Biochemist: The target is the UPF0102 protein SAMN05660964_00006 from Pseudomonadota: MDNKPTAPHLQRGISTEQLACEHLQASGLHLLHQNYRLKMGEIDLIMRDGSIIVFVEVRYRKTRRYGGALHSIDPRKQARIIRTAQHYLQYRAPDAQARFDVVAVEGDNTILWIKNAFDTG

The starting design is a 65-residue minibinder: SFSHPGPRSRQAAKLASNLVKQLKEELRAGMSRAEIEEEARRAVRALEPEEAAFFAEFYREELGQ

Backbone model:
């Protein structure tokens, strides 16, 4: 029985995306795709909330001191998410309404779920 | 947005605004004020610094004392 608790690397077997997905499923959302990737960009999770398609950006927040504010809010990344989502809707769900949520996961696995976190403009 | 510098700040403000709206809805739905304050403290820790700064400002304006 291996009870070496210790390395943060044991927690790498449970991804932040998996934790976010499980939280959303427990709240009643249904998973449609994970790691949906096109040439133009990628989306971490695509879920359904009733009739609404929910595009989810999952964030892992390790430390505030790591100048991440300027680098972790990348407007090009959000634009790529939006373009990828628009392609998904056009191709797979042309009549669906959609929203963009953020799930922020802290190092202690605390989850902050922010609905309608950004929009297409 | 004319009132916010650049697209990055605008999205940070949008996220913060929607989170405050979310907390207001939870308060109306019966979450206690103490619970809302604890959730706000968690949000400040979990958000990116610019998002957290907007959140703290909007929270004071709409849910503060």
């Amino acid at each position: 029985m291996d009870n070496k608790p210790t390395a943060p690397h044991l927690q790498r077997g449970i991804s932040t995306e998996q934790l976010a997905c499980e939280h959303l499923q427990a709240s009643g959302l249904h998973l449609l795709h994970q790691n949906y990737r096109l040439k133009m960009g990628e989306i971490d999770l695509i879920m359904r909330d009733g009739s609404i398609i929910v595009f989810v950006e999952v964030r892992y927040r390790k430390t505030r001191r790591y100048g991440g504010a300027l680098h972790s809010i990348d407007p090009r990344k959000q634009a790529r998410i939006i373009r990828t989502a628009q392609h998904y809707l056009q191709y797979r769900a042309p009549d669906a309404q959609a929203r963009f949520d953020v799930v922020a996961v802290e190092g202690d696995n605390t989850i902050l779920w922010i609905k309608n976190a950004f929009d297409t403009g | 947005s004319f009132s916010h510098p650049g697209p990055r700040s605008r999205q940070a403000a949008k996220l913060a605004s929607n989170l405050v709206k979310q907390l207001k809805e939870e308060l109306r739905a019966g979450m206690s004020r103490a619970e809302i304050e604890e959730e706000a403290r968690r949000a400040v820790r979990a958000l990116e610094p610019e998002e957290a700064a907007f959140f703290a400002e909007f929270y004071r304006e709409e849910l503060g004392q």

Where do they meet?

Structural biologist: The binder's three helices face the target's strands around Arg59, Glu106 and Leu112 to Lys115, plus nearby loops, including Asn116 to Asp119. Every structure and outcome here is computed, with no binding measurements behind it. Each mutant is built on and compared with the current lead, initially the starting design.

Biochemist: Could you help me understand the effect of Pro7→Met?

Structural biologist: Predicted recognition is essentially the same. Neither side chain, in the binder's first helix, touches the target steadily. Binder Glu39 gains contact with target Leu112 without evident benefit, so proline stays.

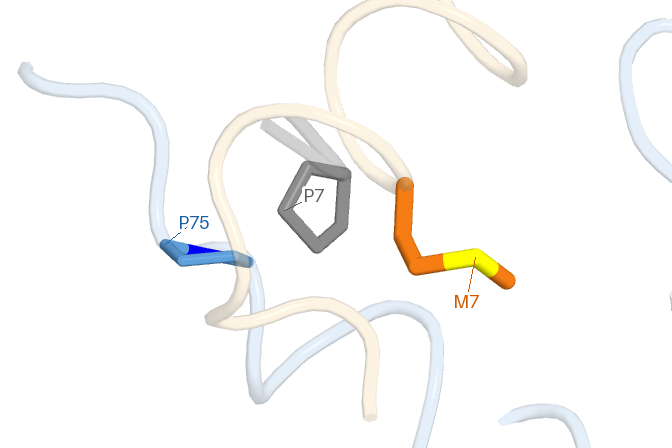
Pro7→Met near target Pro75, with the old side chain gray, the new one orange and target residues blue. The close-ups each come from a single predicted structure, whose polar contacts are dashed; the text counts only contacts that most of the models share.

Biochemist: How would you rate Pro49→Val?

Structural biologist: Harmful, most likely. Proline in the third helix rests against target Ala69, and with valine the model finds no reliable binding arrangement. Proline's rigidity may help shape the start of that helix.

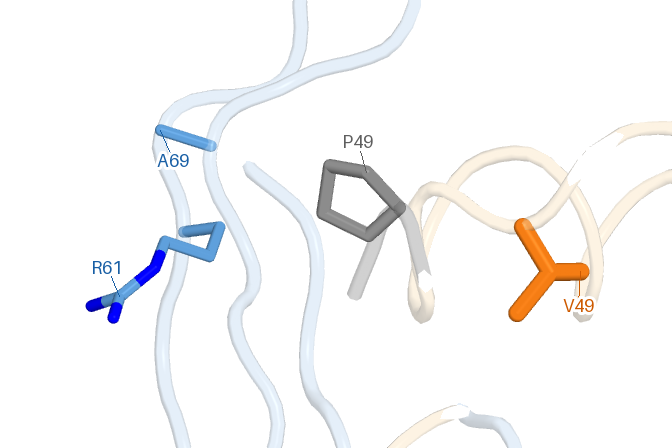
Pro49→Val with target Arg61 and Ala69.

Biochemist: How does Gln22→Met alter recognition?

Structural biologist: It is predicted to worsen. This first-helix glutamine hydrogen-bonds to the backbone of target Trp113 and Lys115. Methionine lacks the amide for that, which may explain why the binder's placement becomes uncertain.

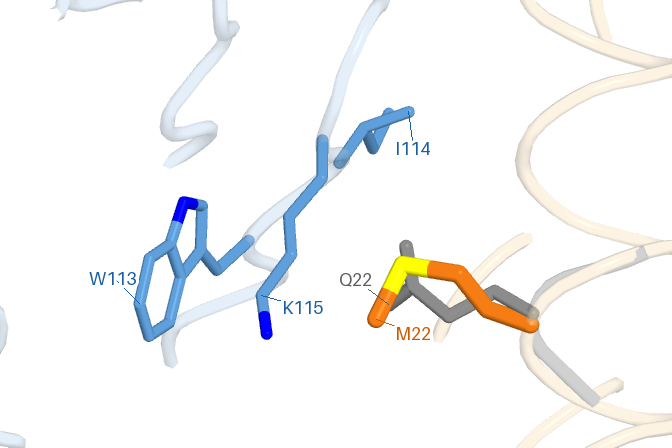
Gln22→Met laid onto the earlier pose, with target Trp113 to Lys115.

Biochemist: What's the verdict on Ala46→Ile?

Structural biologist: Favourable: predicted binding improves greatly. Alanine in the second helix touches only target Glu106, while isoleucine also reaches Ala104 and Leu112. The larger hydrophobic group probably fills spare room over the strands. This becomes the current lead.

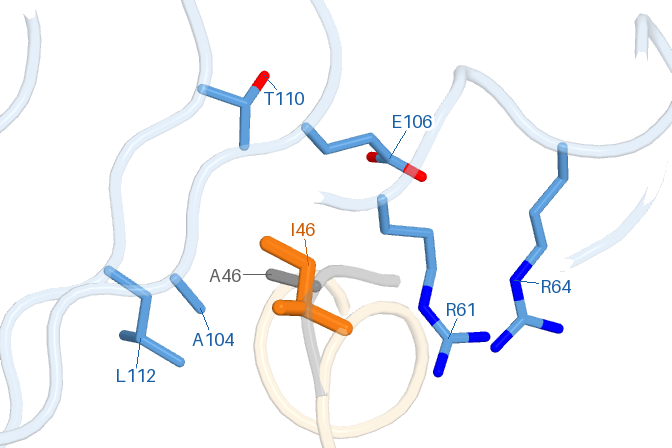
Ala46→Ile with target Ala104, Glu106 and Leu112.

Biochemist: What effect does Leu47→Trp have?

Structural biologist: Modelled recognition suffers badly. This loop leucine only grazes target Arg59, Arg61, Leu112 and Ile114, yet tryptophan leaves no convincing complex. Its double ring may be too bulky.

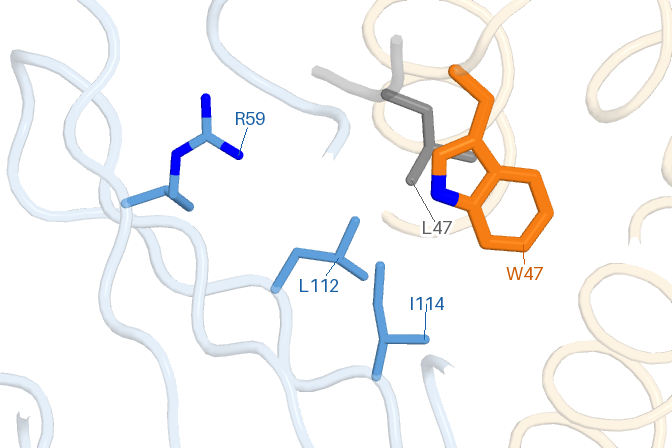
Leu47→Trp with target Arg59, Leu112 and Ile114.

Biochemist: Rate Leu15→Asp for me.

Structural biologist: Very harmful, most likely. Leucine in the first helix lies against target Ile114 and Ala117 and shares a backbone hydrogen bond with the latter. The mutant has no dependable fit, plausibly because burying a charge on that hydrophobic patch is costly.

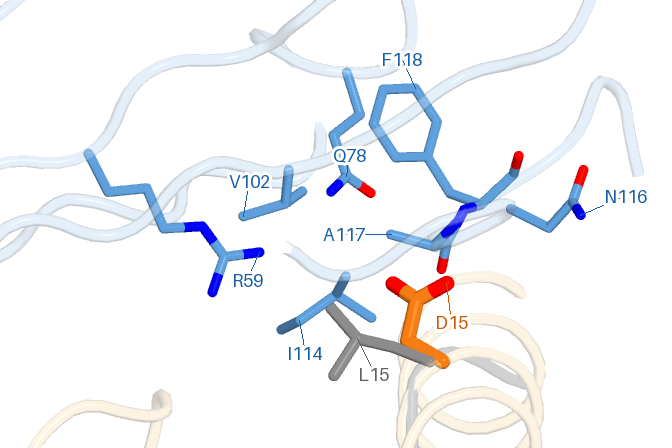
Leu15→Asp laid onto the earlier pose, with target Ile114 and Ala117.

Biochemist: How does Asn18→Leu change recognition?

Structural biologist: It worsens sharply in the prediction. Asparagine in the first helix hydrogen-bonds to the backbone of target Asn116. Leucine's side chain cannot, and the binder is no longer placed with confidence.

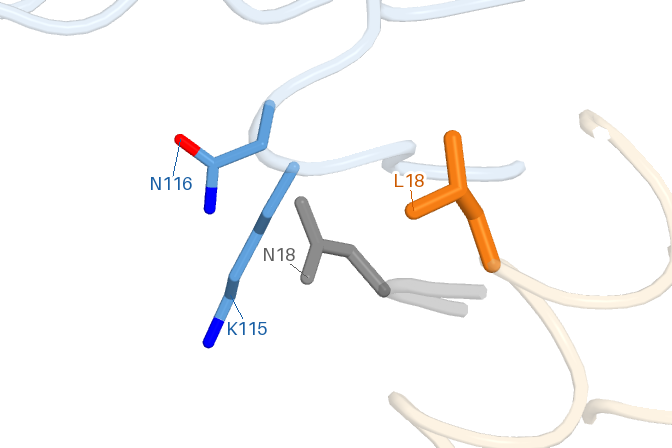
Asn18→Leu with target Lys115 and Asn116.

Biochemist: Your verdict on Glu51→Ser?

Structural biologist: Unfavourable, with much weaker binding expected. This third-helix glutamate forms a salt bridge with target Arg59. Short, uncharged serine cannot replace that pairing, and no clear binding mode emerges.

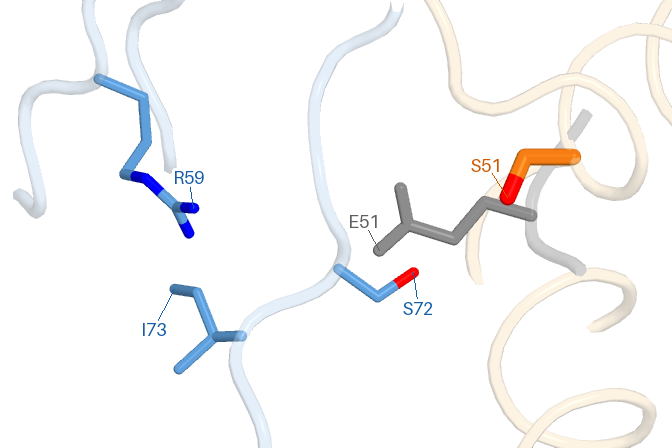
Glu51→Ser with target Arg59, Ser72 and Ile73.

Biochemist: Could you explain the effect of Leu15→Ala?

Structural biologist: Predicted recognition suffers severely, and the complex becomes uncertain. Alanine removes most of the side chain covering target Ile114 and Ala117 without adding charge, suggesting that hydrophobic bulk itself matters.

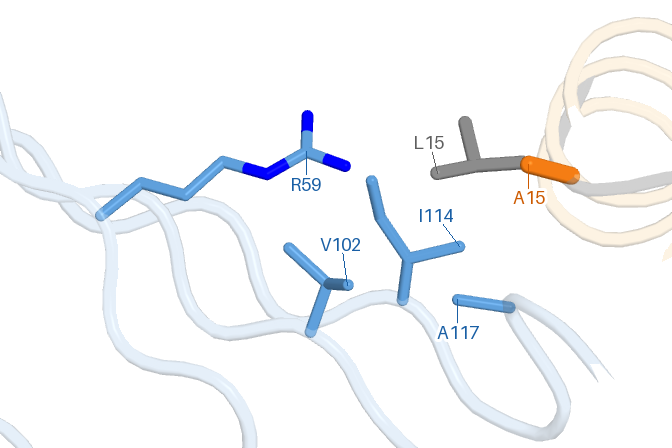
Leu15→Ala laid onto the earlier pose, with target Ile114 and Ala117.

Biochemist: How does Gln11→Phe rate?

Structural biologist: Harmful, most likely. The first-helix glutamine touches target Phe118 and hydrogen-bonds to the backbone of Asp119, whereas phenylalanine meets target Gln78 instead. Binder Lys14 and Glu48 also lose packing, so the cost may be spread across several positions.

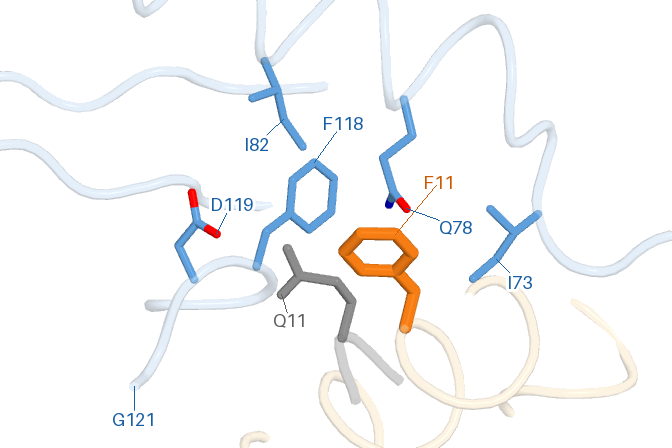
Gln11→Phe with target Gln78, Phe118 and Asp119.

Biochemist: What does Asn18→Ser do to recognition?

Structural biologist: It improves greatly in the model. Serine keeps the hydrogen bond to the backbone of target Asn116, while binder Lys14 loses its packing on target Phe118 and Asp119 and its salt bridge to the latter. Those contacts don't explain the gain, though a smaller polar group may fit more comfortably. The current lead now carries Ile46 and Ser18.

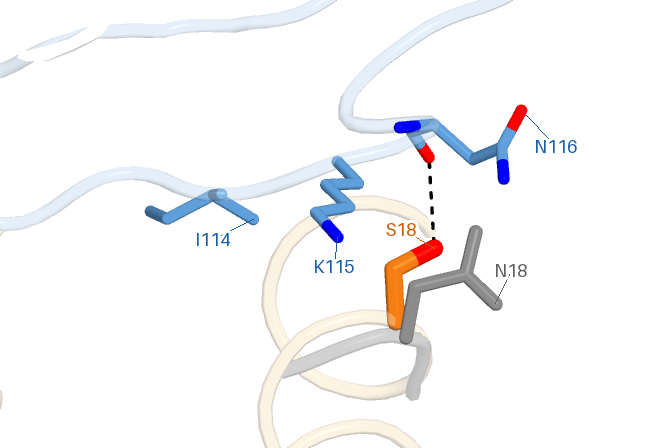
Asn18→Ser with target Ile114 to Asn116.

Biochemist: What's the verdict on Glu50→Lys?

Structural biologist: Neutral, with predicted binding about the same. Neither residue at this third-helix position holds a steady target contact, which probably makes the charge reversal tolerable. Glutamate stays.

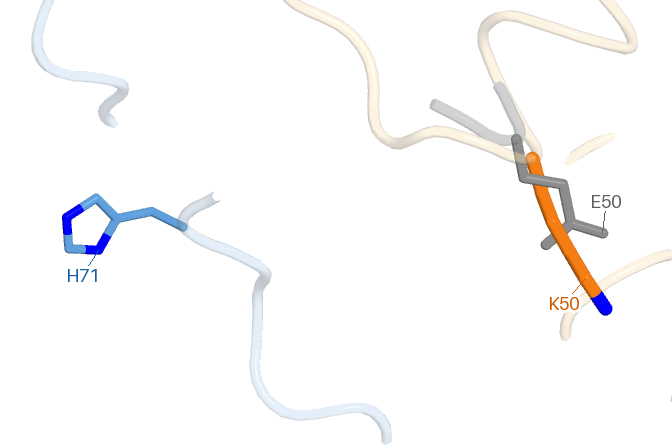
Glu50→Lys near target His71.

Biochemist: Help me understand the effect of Ser18→Gly.

Structural biologist: Computed recognition suffers greatly. The hydrogen bond to target Asn116 disappears, as does binder Leu15's backbone bond to target Ala117. Small size alone seems insufficient: glycine has no hydroxyl and may also loosen the helix.

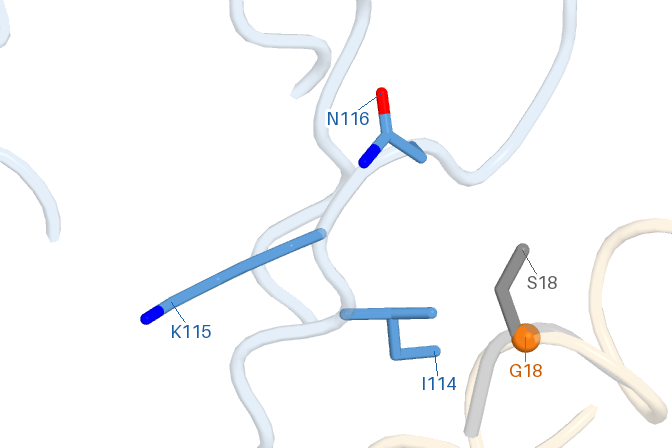
Ser18→Gly with target Ile114 to Asn116.

Biochemist: How would you rate Gln11→Glu?

Structural biologist: Very harmful, most likely. Glutamate leaves target Phe118 and Asp119 for Gln78, and binder Leu15 loses its backbone bond, though binder Pro49 picks up target Leu70. Like phenylalanine, glutamate has no side-chain hydrogen-bond donor, which may be their shared weakness.

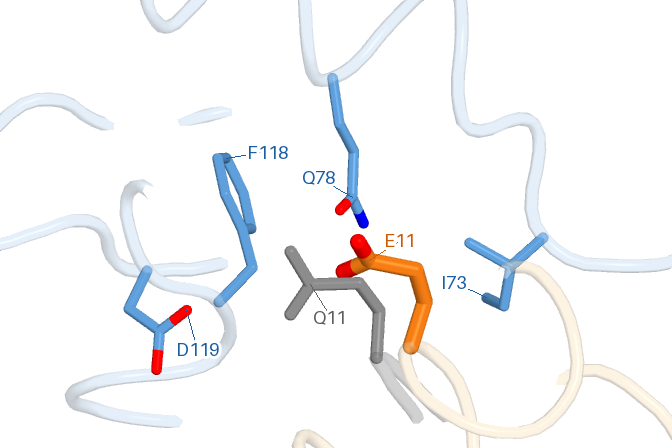
Gln11→Glu with target Gln78, Phe118 and Asp119.

Biochemist: How does Leu15→Ile alter recognition?

Structural biologist: It is predicted to worsen. Isoleucine still covers target Ile114 and Ala117, but the backbone bond to Ala117 goes, and new contacts from binder Gln11 and Lys14 don't compensate. Branching closer to the backbone may suit this spot less well.

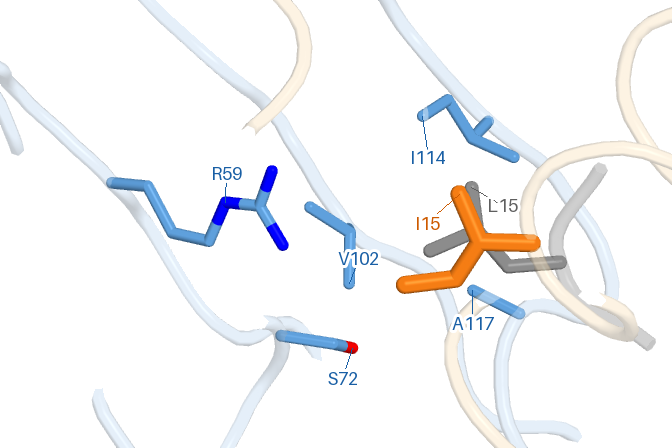
Leu15→Ile with target Ile114 and Ala117.

Biochemist: And the verdict on Glu48→Tyr?

Structural biologist: Unfavourable, with far weaker predicted binding. In the current lead, this loop glutamate forms a salt bridge with target Arg61. Tyrosine gives no trustworthy arrangement, perhaps through lost charge, added bulk or both.

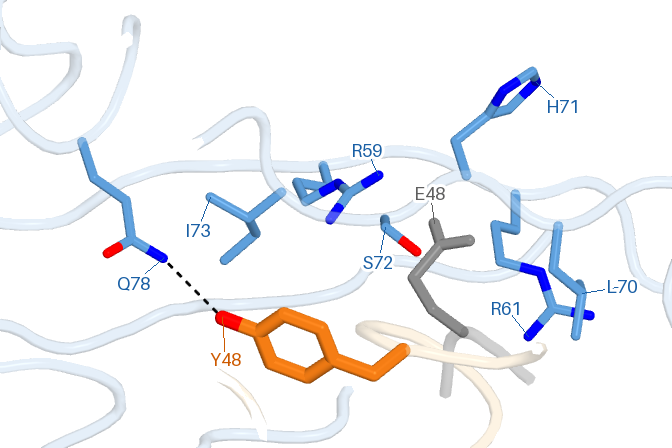
Glu48→Tyr with target Arg59, Arg61 and Ile73.

Biochemist: What is the effect of Ile46→Asn?

Structural biologist: Modelled recognition suffers heavily. Isoleucine sits against target Glu106 in the current lead, and with asparagine the binder's position is unresolved. Together with alanine's showing, that suggests a need for both size and hydrophobicity.

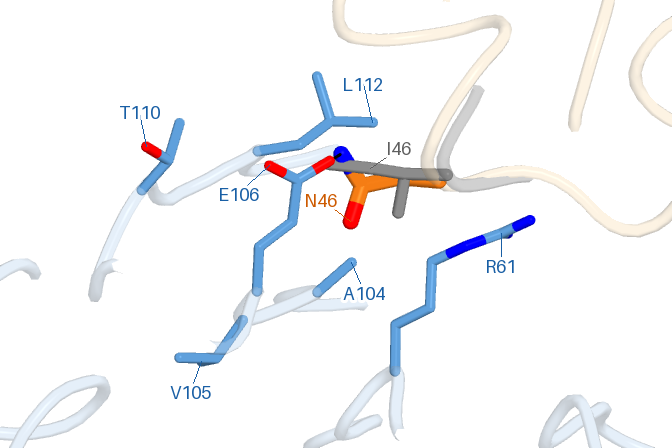
Ile46→Asn with target Ala104, Glu106 and Leu112.

Biochemist: Rate Lys14→Gln as a replacement.

Structural biologist: Harmful, most likely. Both residues, in the first helix, merely brush the target loop from Asn116 to Asp119. The cost may be indirect, since binder Gln11 loses its hold on target Phe118 and Asp119 with nothing gained in exchange.

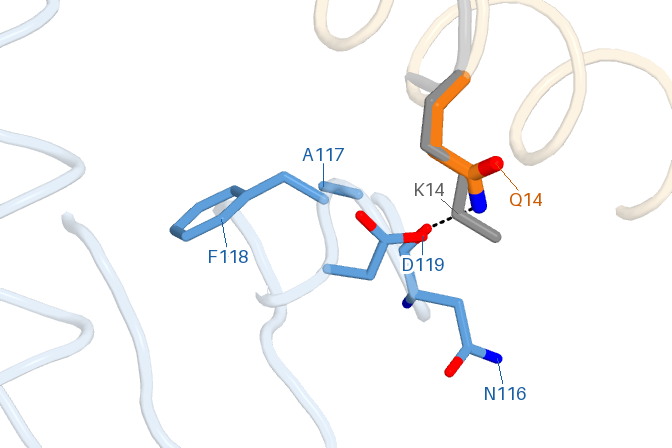
Lys14→Gln with target Asn116 to Asp119.

Biochemist: How does Lys14→Phe change recognition?

Structural biologist: It is predicted to improve. Where lysine skims the loop, phenylalanine settles against target Ala117, Phe118 and Asp119. Binder Gln11 again leaves that loop but now meets target Gln78 and Pro75, and binder Pro7 also reaches Pro75. The added packing apparently outweighs the lost hydrogen bonds, including binder Leu15's. This becomes the current lead.

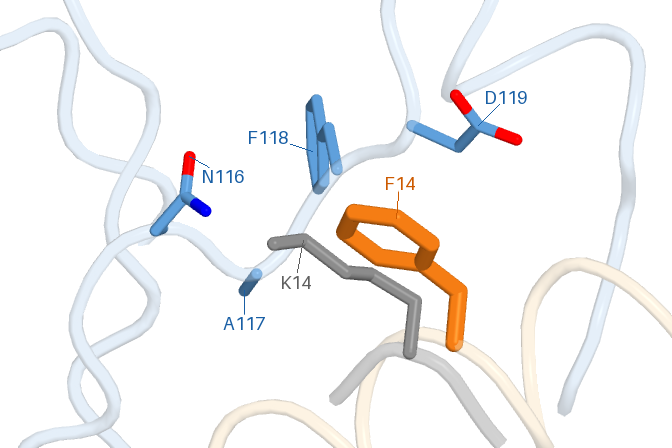
Lys14→Phe with target Asn116 to Asp119.

Biochemist: Which design comes out best overall?

Structural biologist: Lys14→Phe + Asn18→Ser + Ala46→Ile, which is predicted to be far better than the start and has a confidently modelled interface: SFSHPGPRSRQAAFLASSLVKQLKEELRAGMSRAEIEEEARRAVRILEPEEAAFFAEFYREELGQ

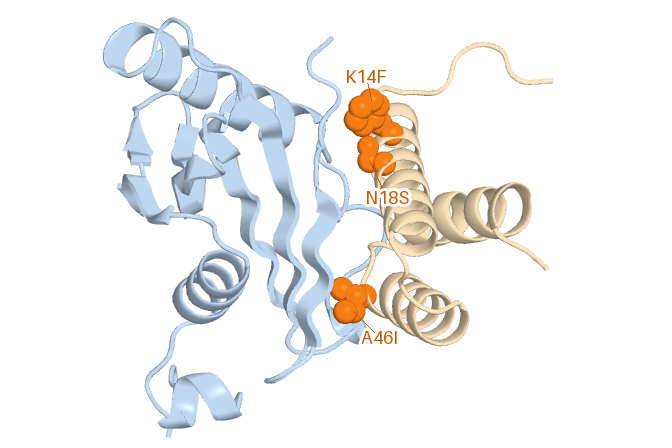
The final complex, with the target pale blue, the binder pale orange and side chains that differ from the start as orange spheres.

Biochemist: So what does this target want from a binder?

Structural biologist: The predictions favour hydrophobic packing from three binder positions: an aromatic ring at 14 against the target's Ala117 to Asp119 loop, leucine at 15 over target Ile114 and Ala117, and isoleucine at 46 beside target Ala104 and Glu106.

They also favour polar groups that bond to the target's backbone, namely a small serine at 18 and glutamine at 22. Glutamine is preferred at 11, although its partners vary. Glutamate at 51 pairs with target Arg59, and glutamate at 48 looks worth keeping even though its salt bridge is absent from the final model.

Binder positions 7 and 50 each tolerate the one replacement tried. The predictions argue against shrinking or charging 15, making 46 small or polar, removing the hydrogen-bonding groups at 11, 18 or 22, neutralising 48 or 51, crowding 47 with tryptophan, or trading Pro49 for valine.